A binder for this site on UPF0235 protein E6J61_01705, from a Deltaproteobacteria bacterium, faces a mixed chemical problem. Strands, loops and a helix present backbone groups, leucines and side chains of both charges close together, and covering the nonpolar surface must not leave the polar groups without partners.

Target sequence: MGNDLELRIRAQPGARQTEVNGLHGELLKIRVRARAIEGAANEALLEFLADELQVPRGRCELVSGEKHREKRILVREAPRAHCESVLARWAAQGRTSS

Starting antibody Fv: VH: QVQLVQSGAEVKKPGSSVKVSCKASGGTYNNYRISWVRQAPGQGLEWMGWIIMANGNTNYAQKFQGRVIITADESSNTAYMELNSLKSEDTAVYYCAKSGLSFFQFLDDDDDKNYMIWGQGTMVTVSS VL: DIVLTQTPLSLPVSLGDQASISCRSSQSVVEIFGYTYLHWYLQKPGQSPKLLIYKASKRASGVPDRFSGSGSGTDFTLKISRVEAEDLGVYFCSQDDFGETMTFGAGTKLELK

This is the structural model for those sequences.
């Protein structure tokens, strides 16, 4: 099984595609395909996270920050080994290599 | 657990440079930030900057911008801090400190694993 | 930049005393998700600093429950309910802007009368 995983996100609305864009301090920066930081942007963010972590969308829940760019998200029963691999990859993003 | 081991003490002349190393062992590769903090004799702690090991991104304290260069060798899990144009007031113990990335938390784990672990310090003495 | 002002700079005590150390910031310390990113360290003579309290009030692993932290916004306090000899040293508060920048207070030396 997995255990519950809390994610701490800084959302950047107005992107063409939803993608991880490195770190802002201790927050994971995610560009979100939507212009606002609520509503449609929150749904796009949760769907992106569920896809990346390979969990059902229903296990991803916005805990706080509905109308703020700083968001806390709970992922219930996250598959530990897979999620740790994804988290490590996300931590490394935001650097262009040649 | 994770250990940070720094290079040995150095004596330098004014106008020269120093490069201090900080090797992390026993920990997860490239999932952390290394900060550099110094302490002049009898004084408090002064943050100099950090590097994110995974991607090489840096941030420098304004006081040291232009004089400090922080780098990393990912393959050896080692960070470096180079301070240029040394003056006598740069005499201090230089620490590296590691924190884990805290953009996530598995709720069954201890929360404090993401907070600083300090190296043993490297004394740098600048004198003519 | 945020300035952290610690008072007192020197705190003489007898063993068994209660001790209280203040840290005041020049502007509100970053608070996100209900957590205030203000931390306390103890540096014993000849040692590197060690974490005592993080996020204003959480004790680090292995820290005795006689240590407690409190406060929010600009005013923070570290309390030691009964000072023991192993508690002597210099206490620093620190803040970070989610790891972007860091600032330390000047330190409070806890010492025997």
């Amino acid at each position: 099984m997995g255990n519950d995983l809390e994610l701490r996100i800084r959302a950047q609305p107005g992107a063409r595609q939803t993608e991880v864009n490195g770190l802002h301090g201790e927050l994971l920066k995610i560009r979100v395909r939507a212009r606002a930081i609520e509503g449609a942007a929150n749904e796009a963010l949760l769907e992106f996270l569920a896809d990346e972590l390979q969990v059902p969308r229903g296990r991803c829940e916005l805990v706080s920050g509905e109308k703020h760019r700083e968001k806390r998200i709970l992922v219930r029963e996250a598959p530990r080994a897979h999620c740790e691999s994804v988290l490590a990859r996300w931590a490394a993003q935001g650097r262009t290599s040649s | 657990q994770v250990q940070l081991v720094q290079s040995g003490a150095e004596v330098k002349k004014p106008g020269s440079s120093v490069k201090v190393s900080c090797k992390a062992s026993g920990g997860t590769y490239n999932n952390y930030r290394i900060s550099w903090v110094r302490q002049a004799p009898g004084q408090g702690l002064e943050w100099m900057g950090w590097i994110i090991m995974a991607n090489g991104n840096t941030n420098y304290a304004q006081k040291f911008q232009g004089r400090v260069i922080i780098t990393a060798d990912e393959s050896s899990n080692t960070a470096y801090m180079e301070l240029n144009s040394l003056k006598s007031e740069d005499t201090a113990v230089y620490y590296c400190a590691k924190s884990g990335l805290s953009f996530f938390q598995f709720l069954d784990d201890d929360d404090d694993k993401n907070y600083m672990i300090w190296g043993q310090g490297t004394m740098v003495t600048v004198s003519s | 930049d945020i300035v952290l002002t610690q008072t007192p700079l020197s705190l003489p005590v007898s063993l068994g005393d209660q001790a209280s150390i203040s840290c005041r910031s020049s502007q509100s310390v970053v608070e996100i998700f209900g957590y205030t990113y203000l931390h306390w360290y103890l540096q014993k003579p000849g040692q590197s600093p060690k974490l005592l309290i993080y996020k204003a009030s959480k004790r680090a692993s292995g820290v005795p429950d006689r240590f407690s932290g409190s406060g929010s916004g600009t005013d923070f306090t570290l309390k030691i309910s009964r000072v023991e000899a192993e508690d002597l040293g210099v206490y620093f508060c620190s803040q970070d802007d989610f790891g972007e920048t860091m600032t330390f207070g000047a330190g409070t030396k806890l010492e025997l009368k």

Numbering is sequential along each chain. Antibody residues are marked heavy or light, and all others belong to the target. Every structure and every effect on binding described here is computed, not measured.

At the start, the heavy CDR-H3 loop pairs its backbone with D4, E6, R8 and E26, while heavy F103, F104 and F106 rest against the leucines. Light F33 and F98 cover neighbouring surface around L27.

## Variant 1: heavy 33, light 97

With R to D at heavy position 33 and D to W at light position 97, the predicted result is a loss of binding relative to the starting design. Neither position holds a steady contact before or after, yet the pose shifts, separating heavy L101 from L23 and light F98 from E26. The new carboxylate may be repelled by nearby E26, but the contacts do not settle the cause.

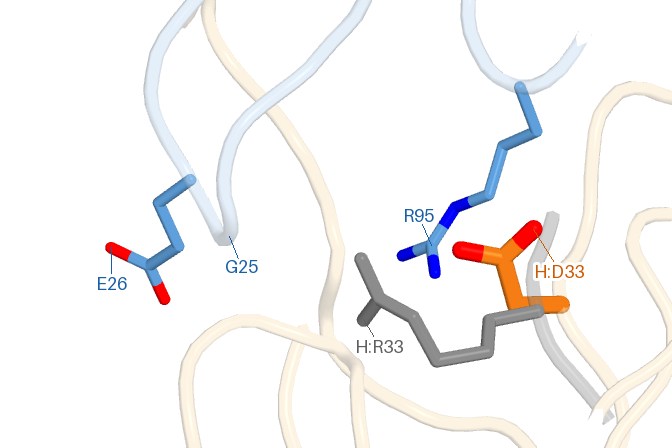
Heavy R to D at position 33 near G25, E26 and R95, with the old side chain gray, the new one orange and target residues blue. Throughout, dashed lines are the polar contacts of just the one model drawn; some don't hold up in repeat predictions, and the text doesn't count them.

## Variant 2: heavy 31, 105 and 106

Three heavy replacements, N to S at position 31, Q to R at 105 and F to L at 106, seem to hurt predicted binding. No reliable pose emerges, so only the old contacts offer clues. Heavy N31 merely grazed the helix, Q105 of the same chain paired its backbone with E6, and heavy F106 covered L5, R80, E84 and L87. Leucine may be too small for that surface, and arginine may be unwelcome near R8.

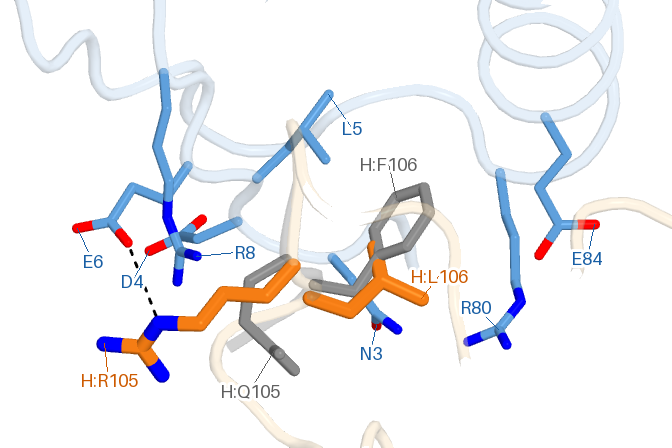
Heavy F to L at position 106 and Q to R at 105, with L5, E6, R8, R80 and E84.

## Variant 3: heavy 101 and 103, light 98

Following L to V at heavy position 101, F to D at heavy 103 and F to N at light 98, the target is expected to be bound far worse. The complex cannot be placed with confidence. Heavy F103 lay among L23, L27, L28 and L87, where a carboxylate would plausibly lose water without gaining a partner. The other replacements also remove nonpolar surface, beside L23 and L27.

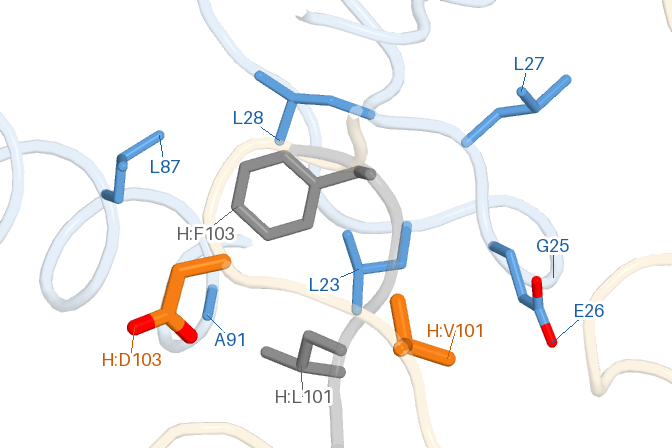
Heavy F to D at position 103 and L to V at 101, laid onto the earlier pose, with L23, L27, L28 and L87.

## Variant 4: heavy 31 and 102

For N to L at heavy position 31 and S to H at heavy 102, the prediction is a large gain in binding. Leucine settles against L87 and A88, a nonpolar stretch of helix that asparagine hardly reached. Heavy H102 keeps the backbone hydrogen bond to R8 and makes one to E26, while heavy R33 gains a salt bridge to E26. Better packing and charge pairing may both contribute. Both replacements are carried forward.

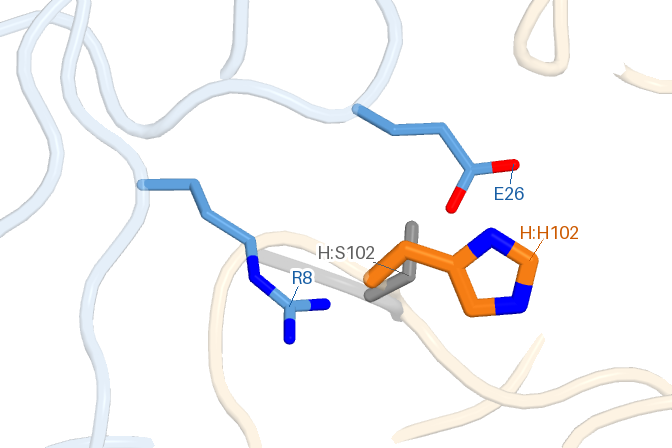
Heavy S to H at position 102, with R8 and E26.

## Variant 5: heavy 29 and 103

Together, Y to P at heavy position 29 and F to V at heavy 103 appear to weaken modelled binding against the best design so far. Proline gives up tyrosine's contacts with E84, S85 and A88. Valine preserves the backbone bonds to R8 and E26 but no longer reaches L87 or A91. Both changes loosen contact with the helix, a likely source of the loss.

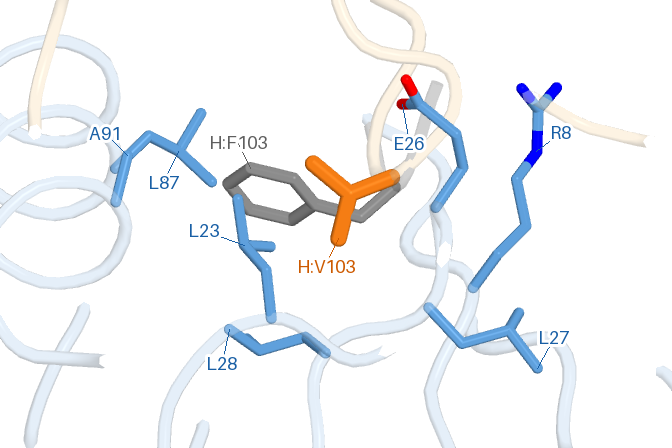
Heavy F to V at position 103, with L23, L27, L28, L87 and A91.

## Variant 6: heavy 103 and 104

After F to V at heavy position 103 and F to W at heavy 104, binding is predicted to be far worse. Valine again falls short of L87 and now also loses its backbone bond to E26. Tryptophan retains L5 and L87 and adds A91, but light F33 leaves L27 and light E100 releases G25. Extra bulk at one position apparently cannot make up for a shortfall next door.

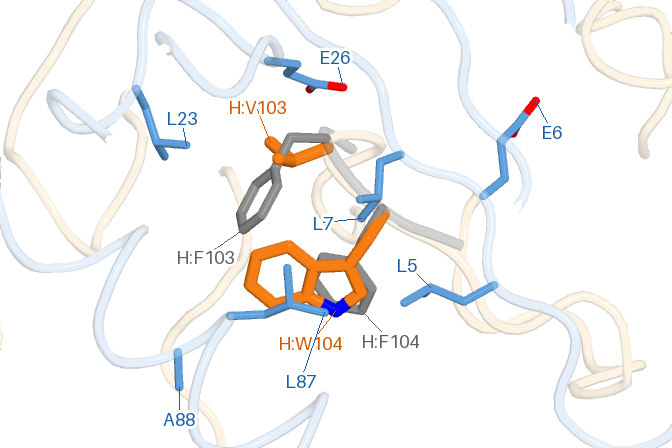
Heavy F to V at position 103 and F to W at 104, with L5, L23, E26 and L87.

## Variant 7: heavy 103 and 105

With F to M at heavy position 103 and Q to E at heavy 105, computed binding is about level with the best design so far. Methionine loses L23 and L27 but, unlike valine, still reaches L87 and A91. Glutamate gains a salt bridge to R8 while approaching the like charge of E6, effects that may cancel. Neither replacement is kept.

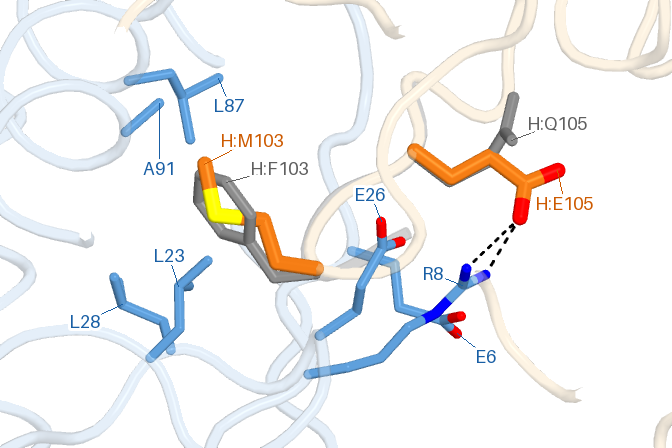
Heavy F to M at position 103 and Q to E at 105, with E6, R8, L28 and L87.

## Variant 8: heavy 33 and 55

The pair R to K at heavy position 33 and N to S at heavy 55 seems to help predicted binding. Lysine maintains the salt bridge to E26. Serine stays against A92 but drops asparagine's hydrogen bond to the A91 backbone, and heavy Y29 parts from A88. These contacts do not explain the gain. Both replacements are carried forward.

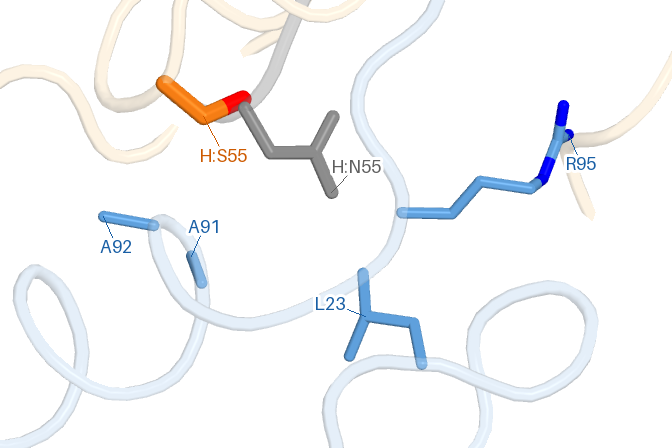
Heavy N to S at position 55, with A91 and A92.

## Variant 9: heavy 106, light 33

Following F to L at both heavy position 106 and light position 33, the target is expected to be bound worse. Heavy L106 touches N3 and L5 but loses R80, E84 and L87. Light L33 holds R8 and E70 but loses L27, K71 and R72. A flat ring can lie across the hydrocarbon stems of charged side chains, and leucine is probably too compact to do so as broadly.

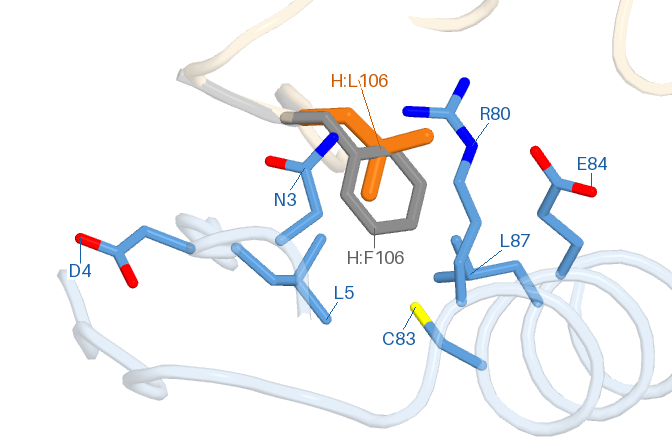
Heavy F to L at position 106, with N3, L5, R80, E84 and L87.

## Variant 10: light 33 and 99

For F to T at light position 33 and G to A at light 99, the computed result is a large loss of binding. Of the ring's partners, threonine retains only R72. Alanine loses glycine's faint contact with E26, and light F98 also leaves that residue. New polar links from light E31 and Y37 to R8 do not appear to compensate for the lost packing.

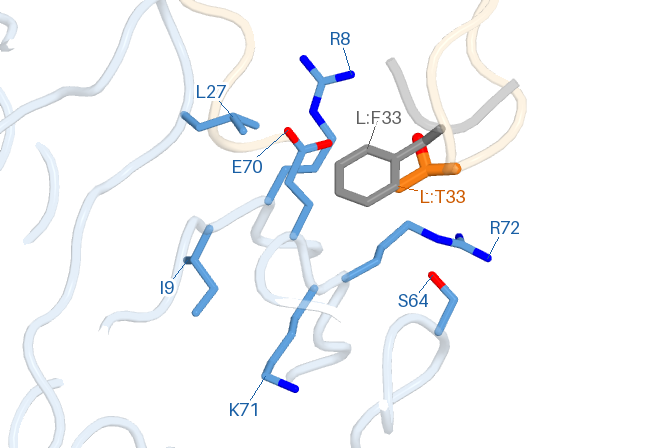
Light F to T at position 33, with R8, L27, E70, K71 and R72.

## Variant 11: heavy 29 and 55

Replacing Y with A at heavy position 29 and S with Y at heavy 55 appears to hurt modelled binding. Alanine loses the contact with E84, whereas the new tyrosine adds A88 to the existing contact with A92. The added packing may be worth less than what is removed, though the two effects cannot be separated.

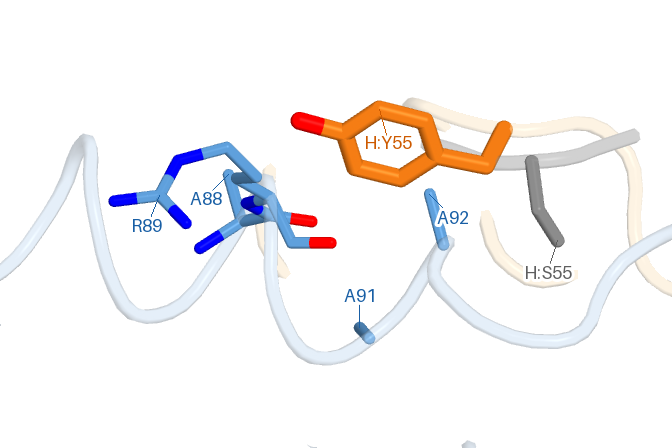
Heavy S to Y at position 55, with A88 and A92.

## Variant 12: heavy 104 and 109, light 33

After F to N at heavy position 104, D to Y at heavy 109 and F to E at light 33, predicted binding is far worse. Asparagine keeps L87 but loses L5, and tyrosine trades the salt bridge to R80 for simple packing. Light E33 pairs with R72, but abandons the ring's other partners and lies near E6. Heavy F106 also leaves L87, so the loss probably has several sources.

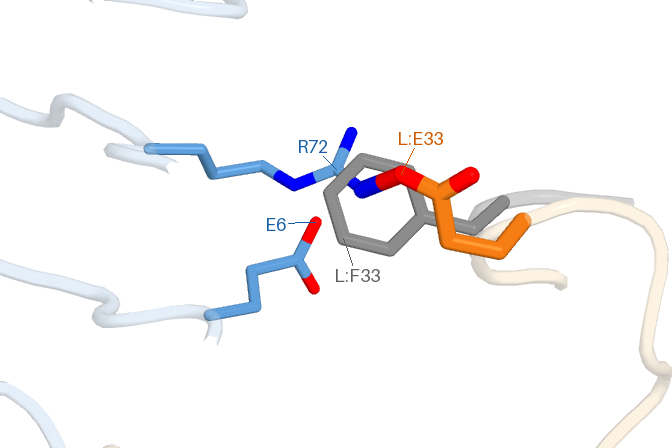
Light F to E at position 33, with E6 and R72, the old binder laid onto the new pose.

## Variant 13: heavy 107, light 33

With L to I at heavy position 107 and F to D at light 33, the prediction is a loss of binding. Isoleucine reproduces leucine's contacts with N3 and D4, which are largely backbone bonds. Aspartate forms salt bridges to R8 and R72 but sits near E6 and gives up L27, E70 and K71. Exposed ion pairs compete with water and may be a poor exchange for aromatic packing.

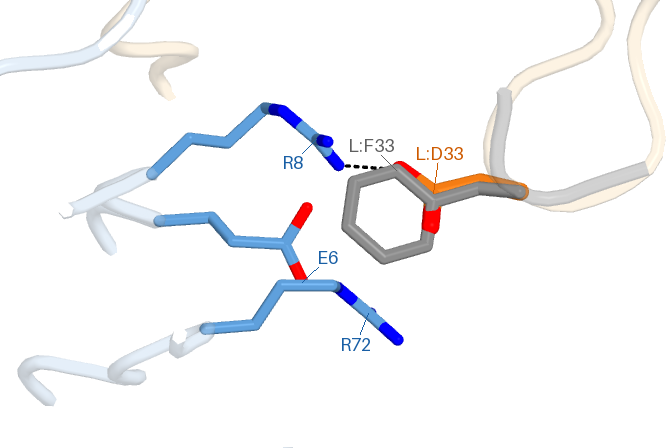
Light F to D at position 33, with E6, R8 and R72, the old binder laid onto the new pose.

## Variant 14: heavy 104 and 106, light 35

The combination of F to I at heavy position 104, F to W at heavy 106 and Y to D at light 35 seems to help predicted binding. Tryptophan gives up L87 but extends to D4, A78 and C83 and hydrogen bonds to E84, which phenylalanine's ring cannot do. Isoleucine holds L87 without L5, and light position 35 has no steady contact either way. Light I32 gains L27 and E70 as heavy F103 leaves L27 and A91. Tryptophan is a plausible contributor, though not tested alone. All three replacements are carried forward.

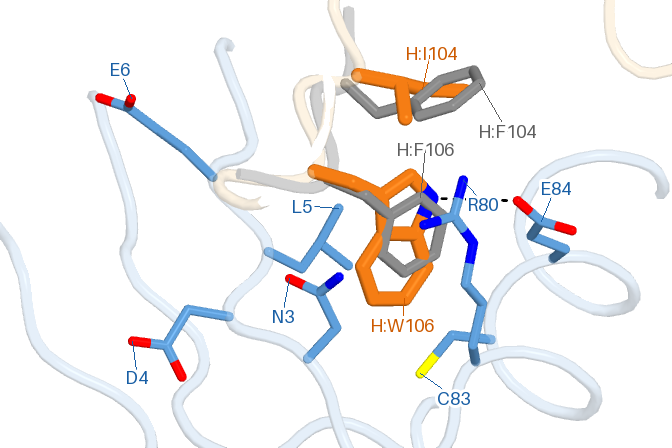
Heavy F to W at position 106 and F to I at 104, with D4, L5, R80, C83 and E84.

## Variant 15: heavy 103, light 98

Following F to K at heavy position 103 and F to I at light 98, the target is expected to be bound worse than by the best design so far. The pose shifts, and lysine lies along R8, E26 and L27 instead of among L23, L28 and L87, as might be expected of a charge avoiding leucines. Light I98 has no steady contact, losing L27 and the backbone pairing with E26.

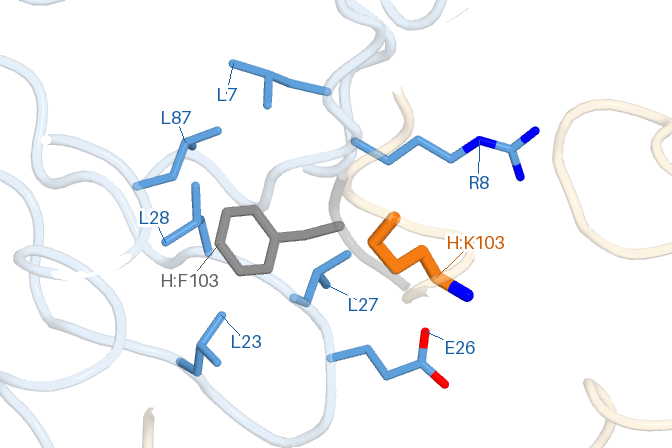
Heavy F to K at position 103, with R8, L23, E26, L28 and L87.

## Variant 16: heavy 29, light 98

For Y to S at heavy position 29 and F to I at light 98, the computed result is a loss of binding. Serine, like proline and alanine, makes no steady contact with the helix. Isoleucine this time keeps L27 and the backbone bond to E26, but no longer packs against E26, whose charge light D96 now approaches. Either missing ring could account for the decline.

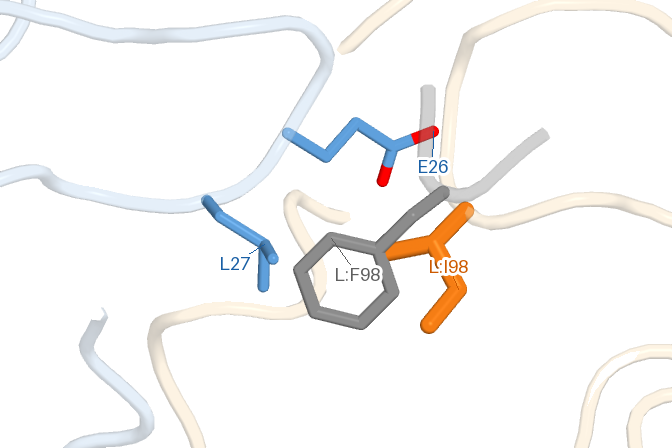
Light F to I at position 98, with E26 and L27.

## Variant 17: heavy 58 and 102, light 33

Together, T to Y at heavy position 58, H to Y at heavy 102 and F to D at light 33 appear to hurt predicted binding severely. Heavy Y58 loses a marginal contact with R95, while heavy Y102 keeps its backbone bonds and adds packing against R8 and L27. Light D33 holds only R72, and light I32 leaves L27 and E70. The stripping of this light-chain patch is the most evident cause, though the tyrosines may share responsibility.

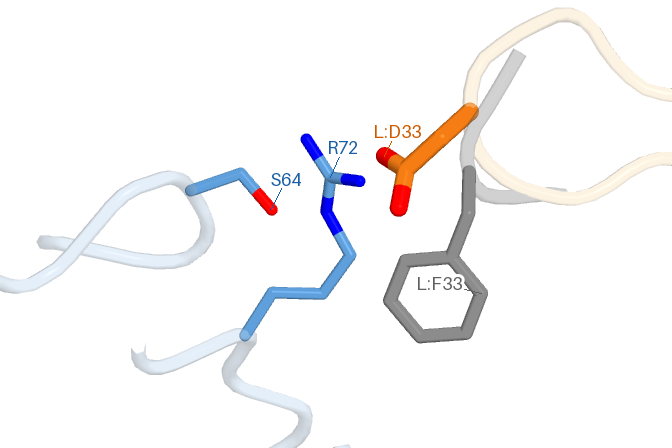
Light F to D at position 33, with S64 and R72, the old binder laid onto the new pose.

## What the site asks of a binder

The best design overall is variant 14, which includes the replacements from variants 4 and 8. It has a confidently modelled interface and is predicted to bind far better than the starting design.

Final sequence: VH: QVQLVQSGAEVKKPGSSVKVSCKASGGTYNLYKISWVRQAPGQGLEWMGWIIMASGNTNYAQKFQGRVIITADESSNTAYMELNSLKSEDTAVYYCAKSGLHFIQWLDDDDDKNYMIWGQGTMVTVSS VL: DIVLTQTPLSLPVSLGDQASISCRSSQSVVEIFGDTYLHWYLQKPGQSPKLLIYKASKRASGVPDRFSGSGSGTDFTLKISRVEAEDLGVYFCSQDDFGETMTFGAGTKLELK

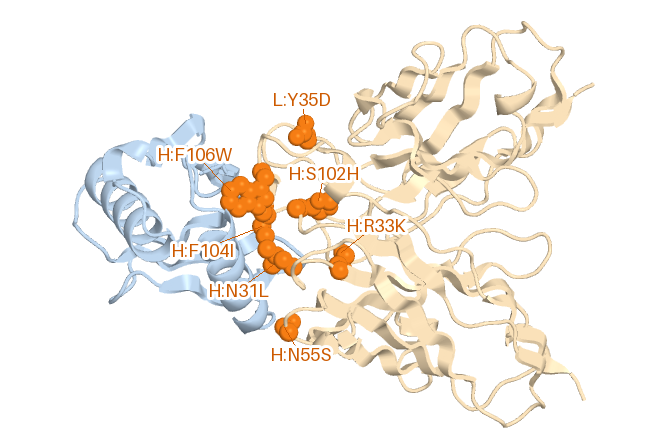
The final complex, with the target pale blue, the binder pale orange and side chains that differ from the start as orange spheres.

The predictions favor a CDR-H3 whose backbone pairs with D4, E6 and R8, anchored by large side chains. Heavy position 103 suits a hydrophobic residue long enough to reach L87, phenylalanine or perhaps methionine. Heavy 106 suits an aromatic ring, with tryptophan also able to bond to E84, and heavy 104 accepts isoleucine beside it. Along the helix, the favored design has tyrosine at heavy 29, leucine at heavy 31 and a small serine at heavy 55. On the light chain, phenylalanine is preferred at 33, across R8, L27 and E70 to R72, and at 98, against E26 and L27.

The favored polar arrangement places heavy K33 and H102 at E26, heavy D109 at R80 and light E100 at R95. The predictions disfavor charge or valine at heavy 103, leucine at heavy 106, small residues at heavy 29 and the removal of either light-chain ring, even when a salt bridge takes its place. Because every variant combines replacements, these preferences are firmest where a pattern recurs.